# A minibinder for a putative rose kinase

The surface this binder covers is a largely hydrophobic stretch of strand and loop, flanked by a short helix and dotted with charged side chains. It belongs to a putative non-specific serine/threonine protein kinase from Rosa, and the sequence may represent just one domain.

Target sequence: MLFKALLLFLLFRFCESRDTITRNQEQLKDDGGVLVSKQSKFELGFFSPGNSSNRYVGIWYSQTRVSNKTVVWVANRNNPINDTSGVLTINRYGELVLYAYNMESTPIWSTNVSRSVQNVNTSTLSAQLLDTGNLVVFQDDNNENLSWQSFDHPTDTLIPGMKVGVNWKTGQEWVLTSWKSQDDPAIGDYVRSNMDITHIIIK

Starting binder, 70 residues: MSATVRVPFAFPNGRKREVDLTLHSDTKASVRLADDDDDDELDDELDGLEAVPERDEDGLVIVVRERRRR

Computed backbone of the complex, before any changes:
């Protein structure tokens, strides 16, 4: 009996890890579950930094190593959730949104994309965690165009594949901003702005 | 004319280090660990990574990426 139960457990290893969120079926709740990129390079889920009990959605390397998460991106860095009521999902406008406190009318965090109203049915729109650590929201259901990506909204840490520079069209500067502390991912005092690579080039 | 920016970087092994990204020209960039280092073997965290300048409609940027194998 015990040997059969152990054997069954070994045969039912997780053969399905999920890297996507869809509007109607595949939301992420603060219940210990995570998204895992296809080759298990990154995870996305709820966490509490340092000694905090506050909950945040973050991305970290999927390491088999021990206790520490190397968090590289935080969604609601300025809007902590103080319980486990958080839900990450796609709303009817195709935005990736974080709700909490059973209050779906006022999200804690949102991608805030302007979306054309072409979508008669948004049930197939999705967000996906890529093996690069980029969290992407697709513009349409054929998954060819993005409406949003986390690589355009860095927090405090650079990882491979991210760009550093200045947008010539808008003049918008790429900026990393520190956490307030190890316990608080809110925007801190340190902004990487002294050494803008493009400031040497005088137009 | 080169420009360098120091940024926190998280390597695939889960370690965060500060790196210096340098743009040497429109066609050349580099990445180096910001500390002189604790160990010559740990400079190997940059093995398999390269810094490249990319020009797109948004301007000139640096990307650190895995080296391509051909």
């Amino acid at each position: 009996m015990l040997f059969k139960a152990l054997l069954l457990f070994l045969l039912f290893r997780f053969c399905e890890s999920r890297d996507t969120i869809t509007r109607n079926q595949e939301q992420l709740k603060d219940d210990g579950g995570v998204l895992v990129s296809k080759q298990s390079k990154f995870e996305l889920g709820f966490f509490s930094p340092g000694n905090s009990s506050n909950r945040y959605v973050g991305i970290w390397y999927s390491q088999t190593r021990v206790s520490n998460k190397t968090v590289v991106w935080v969604a609601n860095r300025n809007n902590p959730i103080n319980d486990t009521s958080g839900v990450l999902t796609i709303n009817r406008y195709g935005e990736l949104v974080l709700y909490a406190y059973n209050m779906e009318s006022t999200p804690i965090w949102s991608t805030n994309v302007s979306r054309s109203v072409q979508n008669v049915n948004t049930s197939t729109l999705s967000a996906q965690l890529l093996d690069t650590g980029n969290l992407v929201v697709f513009q349409d259901d054929n998954n060819e165009n993005l409406s949003w990506q986390s690589f355009d909204h860095p927090t405090d840490t650079l990882i491979p594949g991210m760009k550093v520079g200045v947008n010539w069209k808008t003049g918008q500067e790429w900026v990393l901003t520190s956490w307030k502390s190890q316990d608080d991912p809110a925007i801190g005092d340190y902004v990487r702005s002294n050494m803008d690579i493009t400031h040497i080039i005088i137009k | 004319m080169s420009a360098t920016v120091r940024v926190p970087f998280a390597f695939p092994n889960g370690r965060k280090r500060e790196v210096d990204l340098t743009l040497h020209s429109d066609t050349k960039a580099s990445v180096r660990l910001a500390d002189d280092d604790d160990d010559d073997e740990l400079d190997d965290e940059l093995d398999g990574l390269e810094a490249v300048p990319e020009r797109d409609e948004d301007g000139l940027v640096i990307v650190v990426r895995e080296r391509r194998r051909r």

All structures and changes in binding described here are computed, and none has been checked by experiment. Each mutant is built on the best design so far, the incumbent, and compared with it. Swaps always refer to the binder.

## The two pairing strands

Binder strands 1 and 5 both form backbone hydrogen bonds with the target, and the first mutant, P8K+V61A, alters each. P8 pairs with target L158, while V61 lies against target K163, V164 and G165. Once these swaps are made, the binder is predicted to grip more tightly, so it becomes the incumbent. K8 keeps the pairing and takes over a salt bridge to target D156 from binder K16. A61 retains only target K163, but binder E54, D58 and L60 gain polar contacts. Strand 5 may sit better, though neither swap can be credited alone.

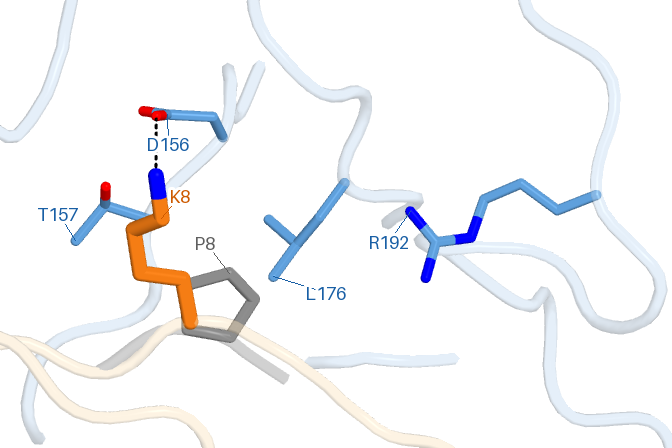
P8K near target D156, T157, L176 and R192, with the old side chain in gray, the new one in orange and target residues in blue. Only one of the repeated predictions is pictured each time, with dashes for its possible hydrogen bonds; the text counts only contacts that most of the models share.

In F9M+N13Q+E54W, the outgoing F9 rests on target L158, I159 and P160, N13 grazes target Q63, and E54 forms a salt bridge with target K163. The prediction rates this mutant equivalent to the incumbent, which stays. M9 still covers L158 and P160, Q13 has no steady partner, and W54 lies against target K163 and W174. New nonpolar contact may offset the lost salt bridge.

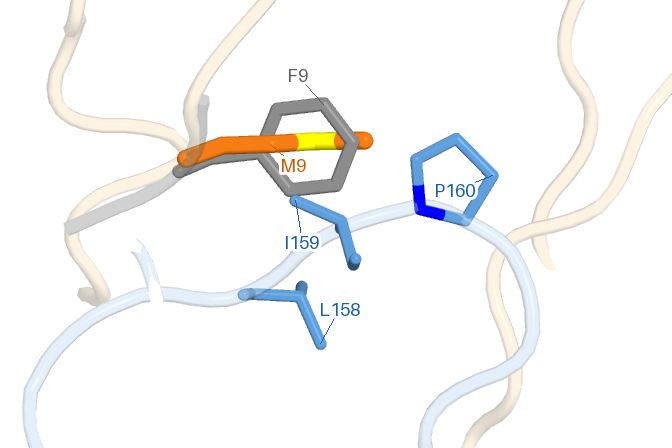
F9M beside target L158, I159 and P160.

L21Y+L49I+V64A replaces L21, which touches target V164, L49, which brushes target P160, and V64, whose backbone bonds to target G161. With these swaps, the modelled grip is worse, and they are dropped. Y21 adds target L158, I49 makes no steady contact, and A64 keeps its backbone bond. The contacts explain little, though a polar ring or a shortened valine could fit poorly on this greasy surface.

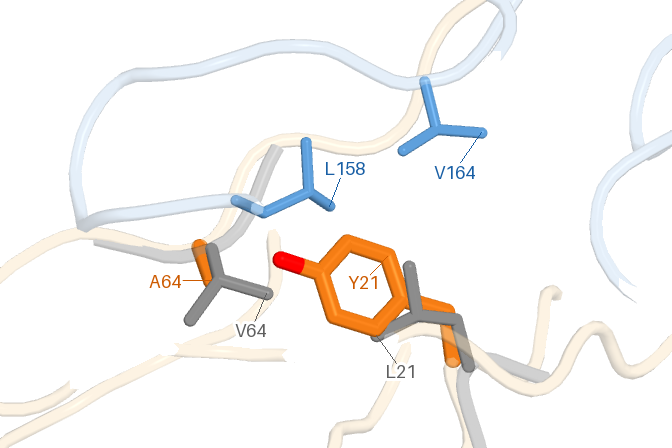
V64A and L21Y with target L158 and V164.

## The edge facing the target helix

V5Q+L49F changes V5, which leans on target I200, and L49, at the fringe of target P160. This variant is expected to keep its affinity, and the incumbent stands. Q5 shifts to target N194, and F49 settles against P160. Position 5 apparently need not be hydrophobic.

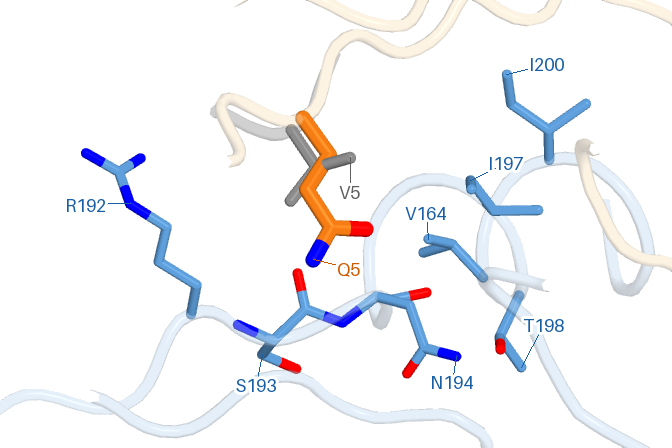
V5Q near target N194, I197 and I200.

V5Q+G59M again replaces the valine on target I200, along with a glycine that skims target V166, N167 and W168. For this variant, the interface is predicted to bind no differently, so neither swap is kept. Q5 now meets target I197, and M59 reaches target N167 and W174. Binder D58 loses its backbone bond to target K169, which may cancel any gain.

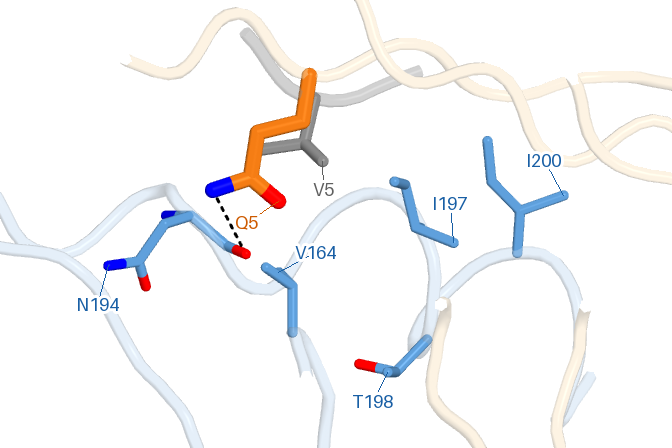
V5Q near target V164, N194, I197 and I200.

A3I+V5F enlarges A3, in glancing contact with target I202, and V5, next to target I200. After these swaps, the binder is predicted to bind much as before, and the incumbent remains. I3 finds no lasting partner, while F5 touches target V164 and H199. This edge seems to accept bulk without rewarding it.

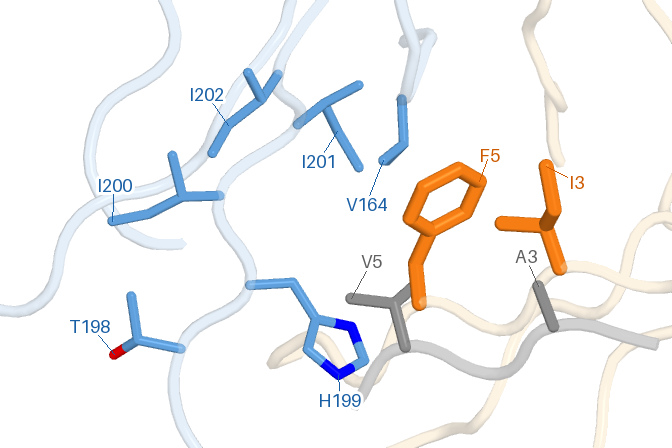
V5F and A3I with target V164, H199, I200 and I202.

## The central patch and its rim

F9L+F11E+L21Y alters F9 on target L158, I159 and P160, F11 at the margin of target Y61, and L21 on target V164. Once they are made, the computed grip is far looser, and the mutant is discarded. L9 loses P160, the E11 backbone bonds to Y61, and Y21 again spans L158 and V164. Trading an aromatic ring for a charge could disturb the binder's own packing, but L21Y is also suspect, having appeared in an earlier loss.

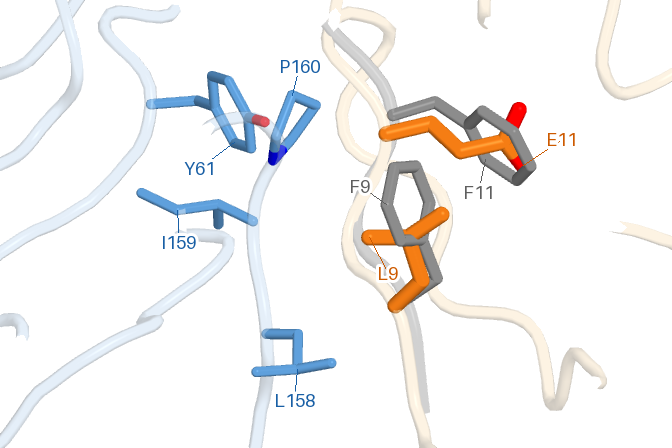
F9L and F11E beside target Y61, L158, I159 and P160.

K8L+R15E+G59M replaces K8, which pairs with target L158 and bridges to target D156, R15, which has no steady target contact, and G59, lightly touching target V166 through W168. Against the incumbent, the prediction comes out better, and all three swaps carry forward. L8 keeps the backbone pairing, and binder K16 recovers its salt bridge to D156. M59 lies on target N167 and W174, while E15 stays clear of the target. Binder P12 also gains target Y61, and binder L21 gains L158. Removing a competing lysine may help, but no swap is isolated, and G59M brings no gain when paired with V5Q.

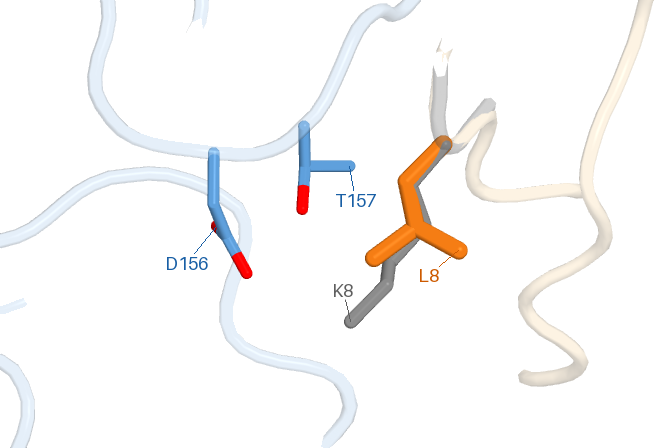
K8L beside target D156 and T157.

## Strand 5 and the loops across the interface

V5E+L60S changes V5, now on target M195 and I197, and L60, which pairs with target V166 and nestles against target W168 and I201. With these swaps, the modelled grip is about the same, so the incumbent holds. E5 keeps I197. S60 retains the pairing and W168 and adds a hydrogen bond to the I197 backbone, perhaps compensating for the lost I201 contact.

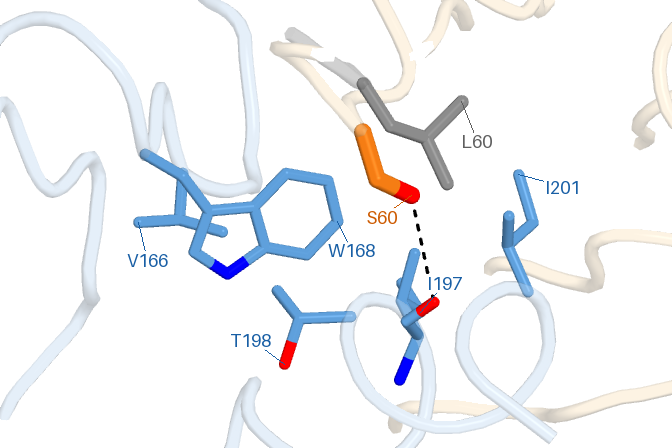
L60S among target V166, W168, I197 and I201.

In R6M+A10V+F11M, the original R6 has no steady target partner, A10 makes backbone bonds to target Y61 and L158, and F11 grazes Y61. This variant is predicted to lose affinity and is set aside. M6 and M11 add no contacts. V10 presses on target Y61, T70, V72 and T157 but loses the Y61 hydrogen bond, and binder K16 loses its bonds to target V71 and D156. The branched valine may crowd this corner, displacing polar contacts.

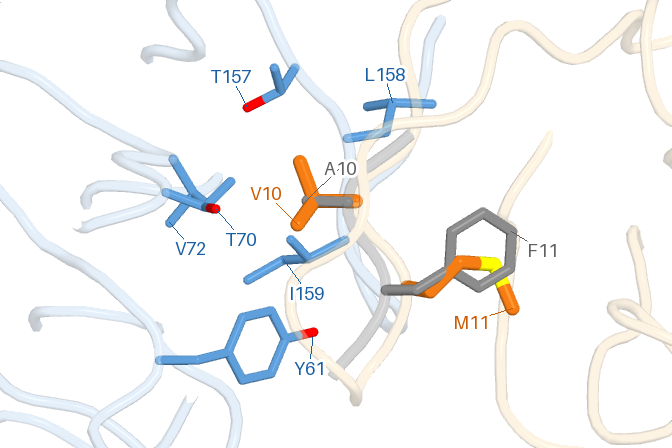
A10V and F11M near target Y61, T70, V72 and T157.

D58N+A61V acts on D58, which pairs with target W168 and touches target K169, and on A61, beside target K163. For this variant, computed binding is essentially unchanged, and the incumbent stays. N58 preserves both contacts, suggesting that the negative charge is dispensable. V61 meets target V164, G165 and W174, while binder E54 loses its salt bridge and binder M59 loses W174, apparently an even trade.

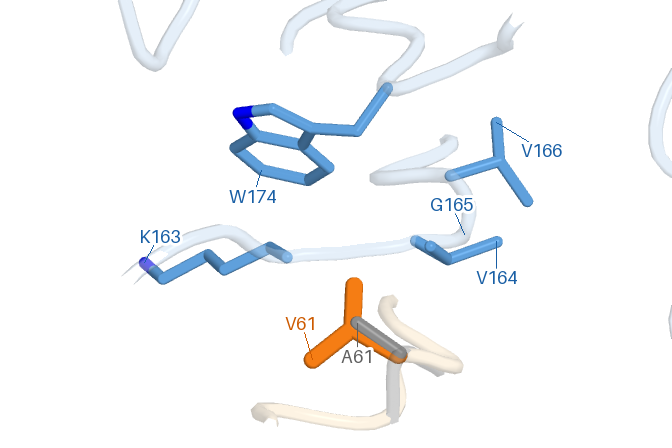
A61V beside target K163, V164, G165 and W174.

F11W+L21A+D58L replaces F11 near target Y61, L21 on target L158 and V164, and D58 at target W168 and K169. After these swaps, the binder is predicted to bind far more loosely, and they are dropped. The model cannot place this mutant reliably, so its contacts are unknown. Shrinking L21 could leave a hydrophobic gap, but either of the other swaps may contribute.

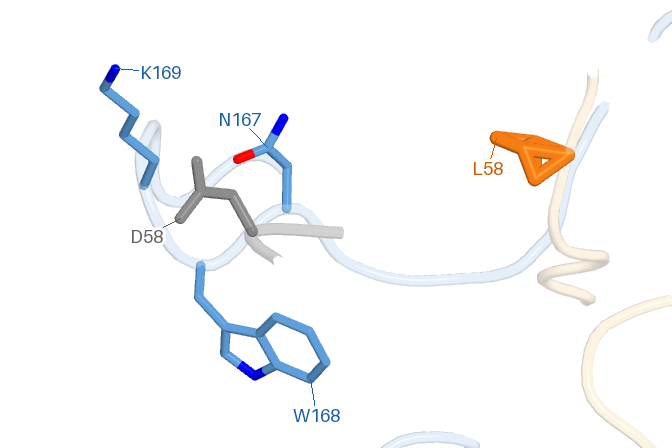
D58L near target N167, W168 and K169, with the mutant laid onto the incumbent's pose.

D58R+R65Y changes the same aspartate at target W168 and K169, plus an arginine that brushes target P160 and G161. Once both are made, the expected grip is looser, and the incumbent remains. R58 keeps the old contacts, Y65 has no steady partner, and binder K16, L49 and V64 each lose a contact. A positive charge beside target K169 may be unfavorable, though that does not readily explain the distant losses.

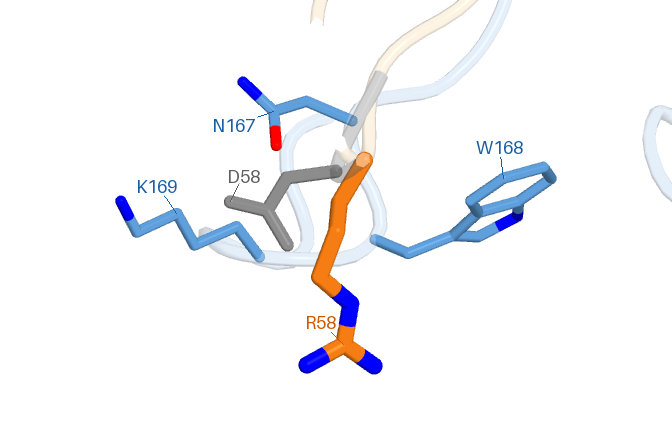
D58R beside target N167, W168 and K169.

## The polar corner and the hydrophobic floor

T4L+F9E+K16L replaces T4, which skims target I200, F9, on target L158 through P160, and K16, which touches target T70 and bonds to target V71, D156 and T157. Compared with the incumbent, the prediction is far worse, and the mutant is discarded. L4 and E9 have no steady contacts, L16 keeps only T70, and binder A10 loses its pairing with L158. A carboxylate suits the hydrophobic patch poorly, and leucine cannot make lysine's polar bonds, so both plausibly contribute.

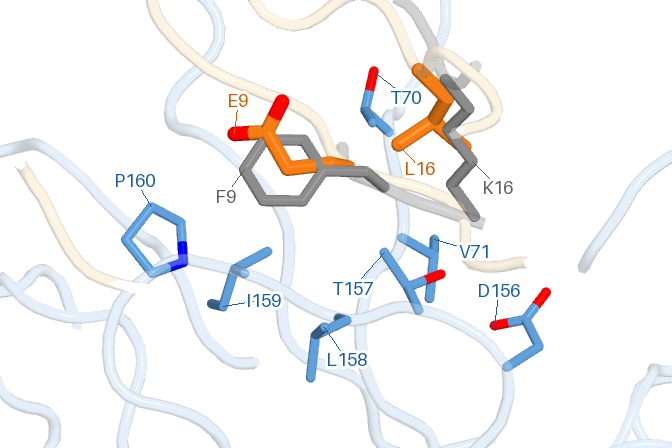
K16L and F9E with target T70, V71, D156, T157 and L158 through P160.

L21F+L60F+I62A alters L21 on target L158 and V164, L60 on target W168 and I201, and I62 on target I197. With these swaps, the modelled grip is far worse, and none is kept. F21 loses L158, F60 moves to target M195, I197 and I200, and A62 loses I197. The backbone at 60 and 62 still pairs with target V166 and V164, which points to poorer side-chain fit as the cause.

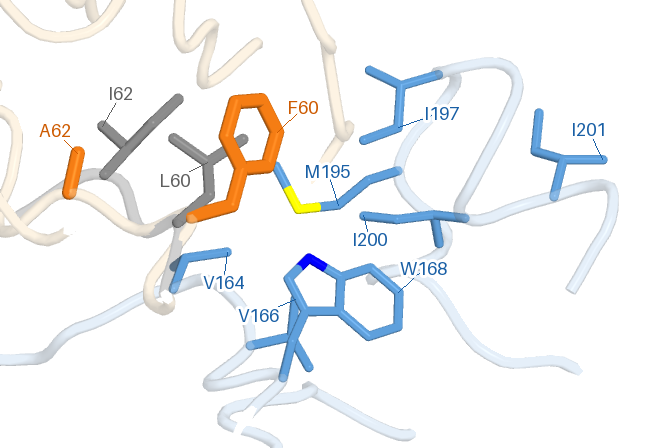
L60F and I62A among target V164, V166, W168, I197 and I201.

## The whole interface

The best design is the K8L+R15E+G59M mutant, which differs from the start by P8L+R15E+G59M+V61A. It is predicted to bind far better than the starting binder, with a confidently modelled interface.

Final binder: MSATVRVLFAFPNGEKREVDLTLHSDTKASVRLADDDDDDELDDELDGLEAVPERDEDMLAIVVRERRRR

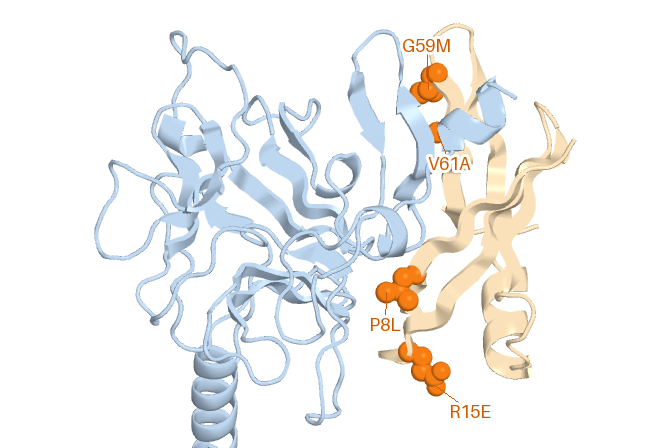
The final complex, with the target in pale blue, the binder in pale orange and side chains that differ from the start as orange spheres.

The predictions favor two runs of backbone pairing: binder positions 8 and 10 with target L158, and binder positions 58, 60, 62 and 64 along target W168 to G161. Around these, they favor phenylalanine or methionine at binder position 9 over target L158 and P160, leucine at 21 against target L158 and V164, and isoleucine at 62 on target I197. At the polar corner, they favor a small residue at binder position 10 and lysine at 16 for target V71, D156 and T157. The best model also has leucine at 8, glutamate at 15, methionine at 59 and alanine at 61, none proven individually.

Binder position 5 accepts polar, charged and aromatic side chains, 58 tolerates asparagine, and 60 tolerates serine. The predictions argue against a negative charge at 9, leucine or arginine at 58, shrinking 62 or 64, and replacing binder F11, K16 or L21, although each warning comes from mutants carrying several swaps.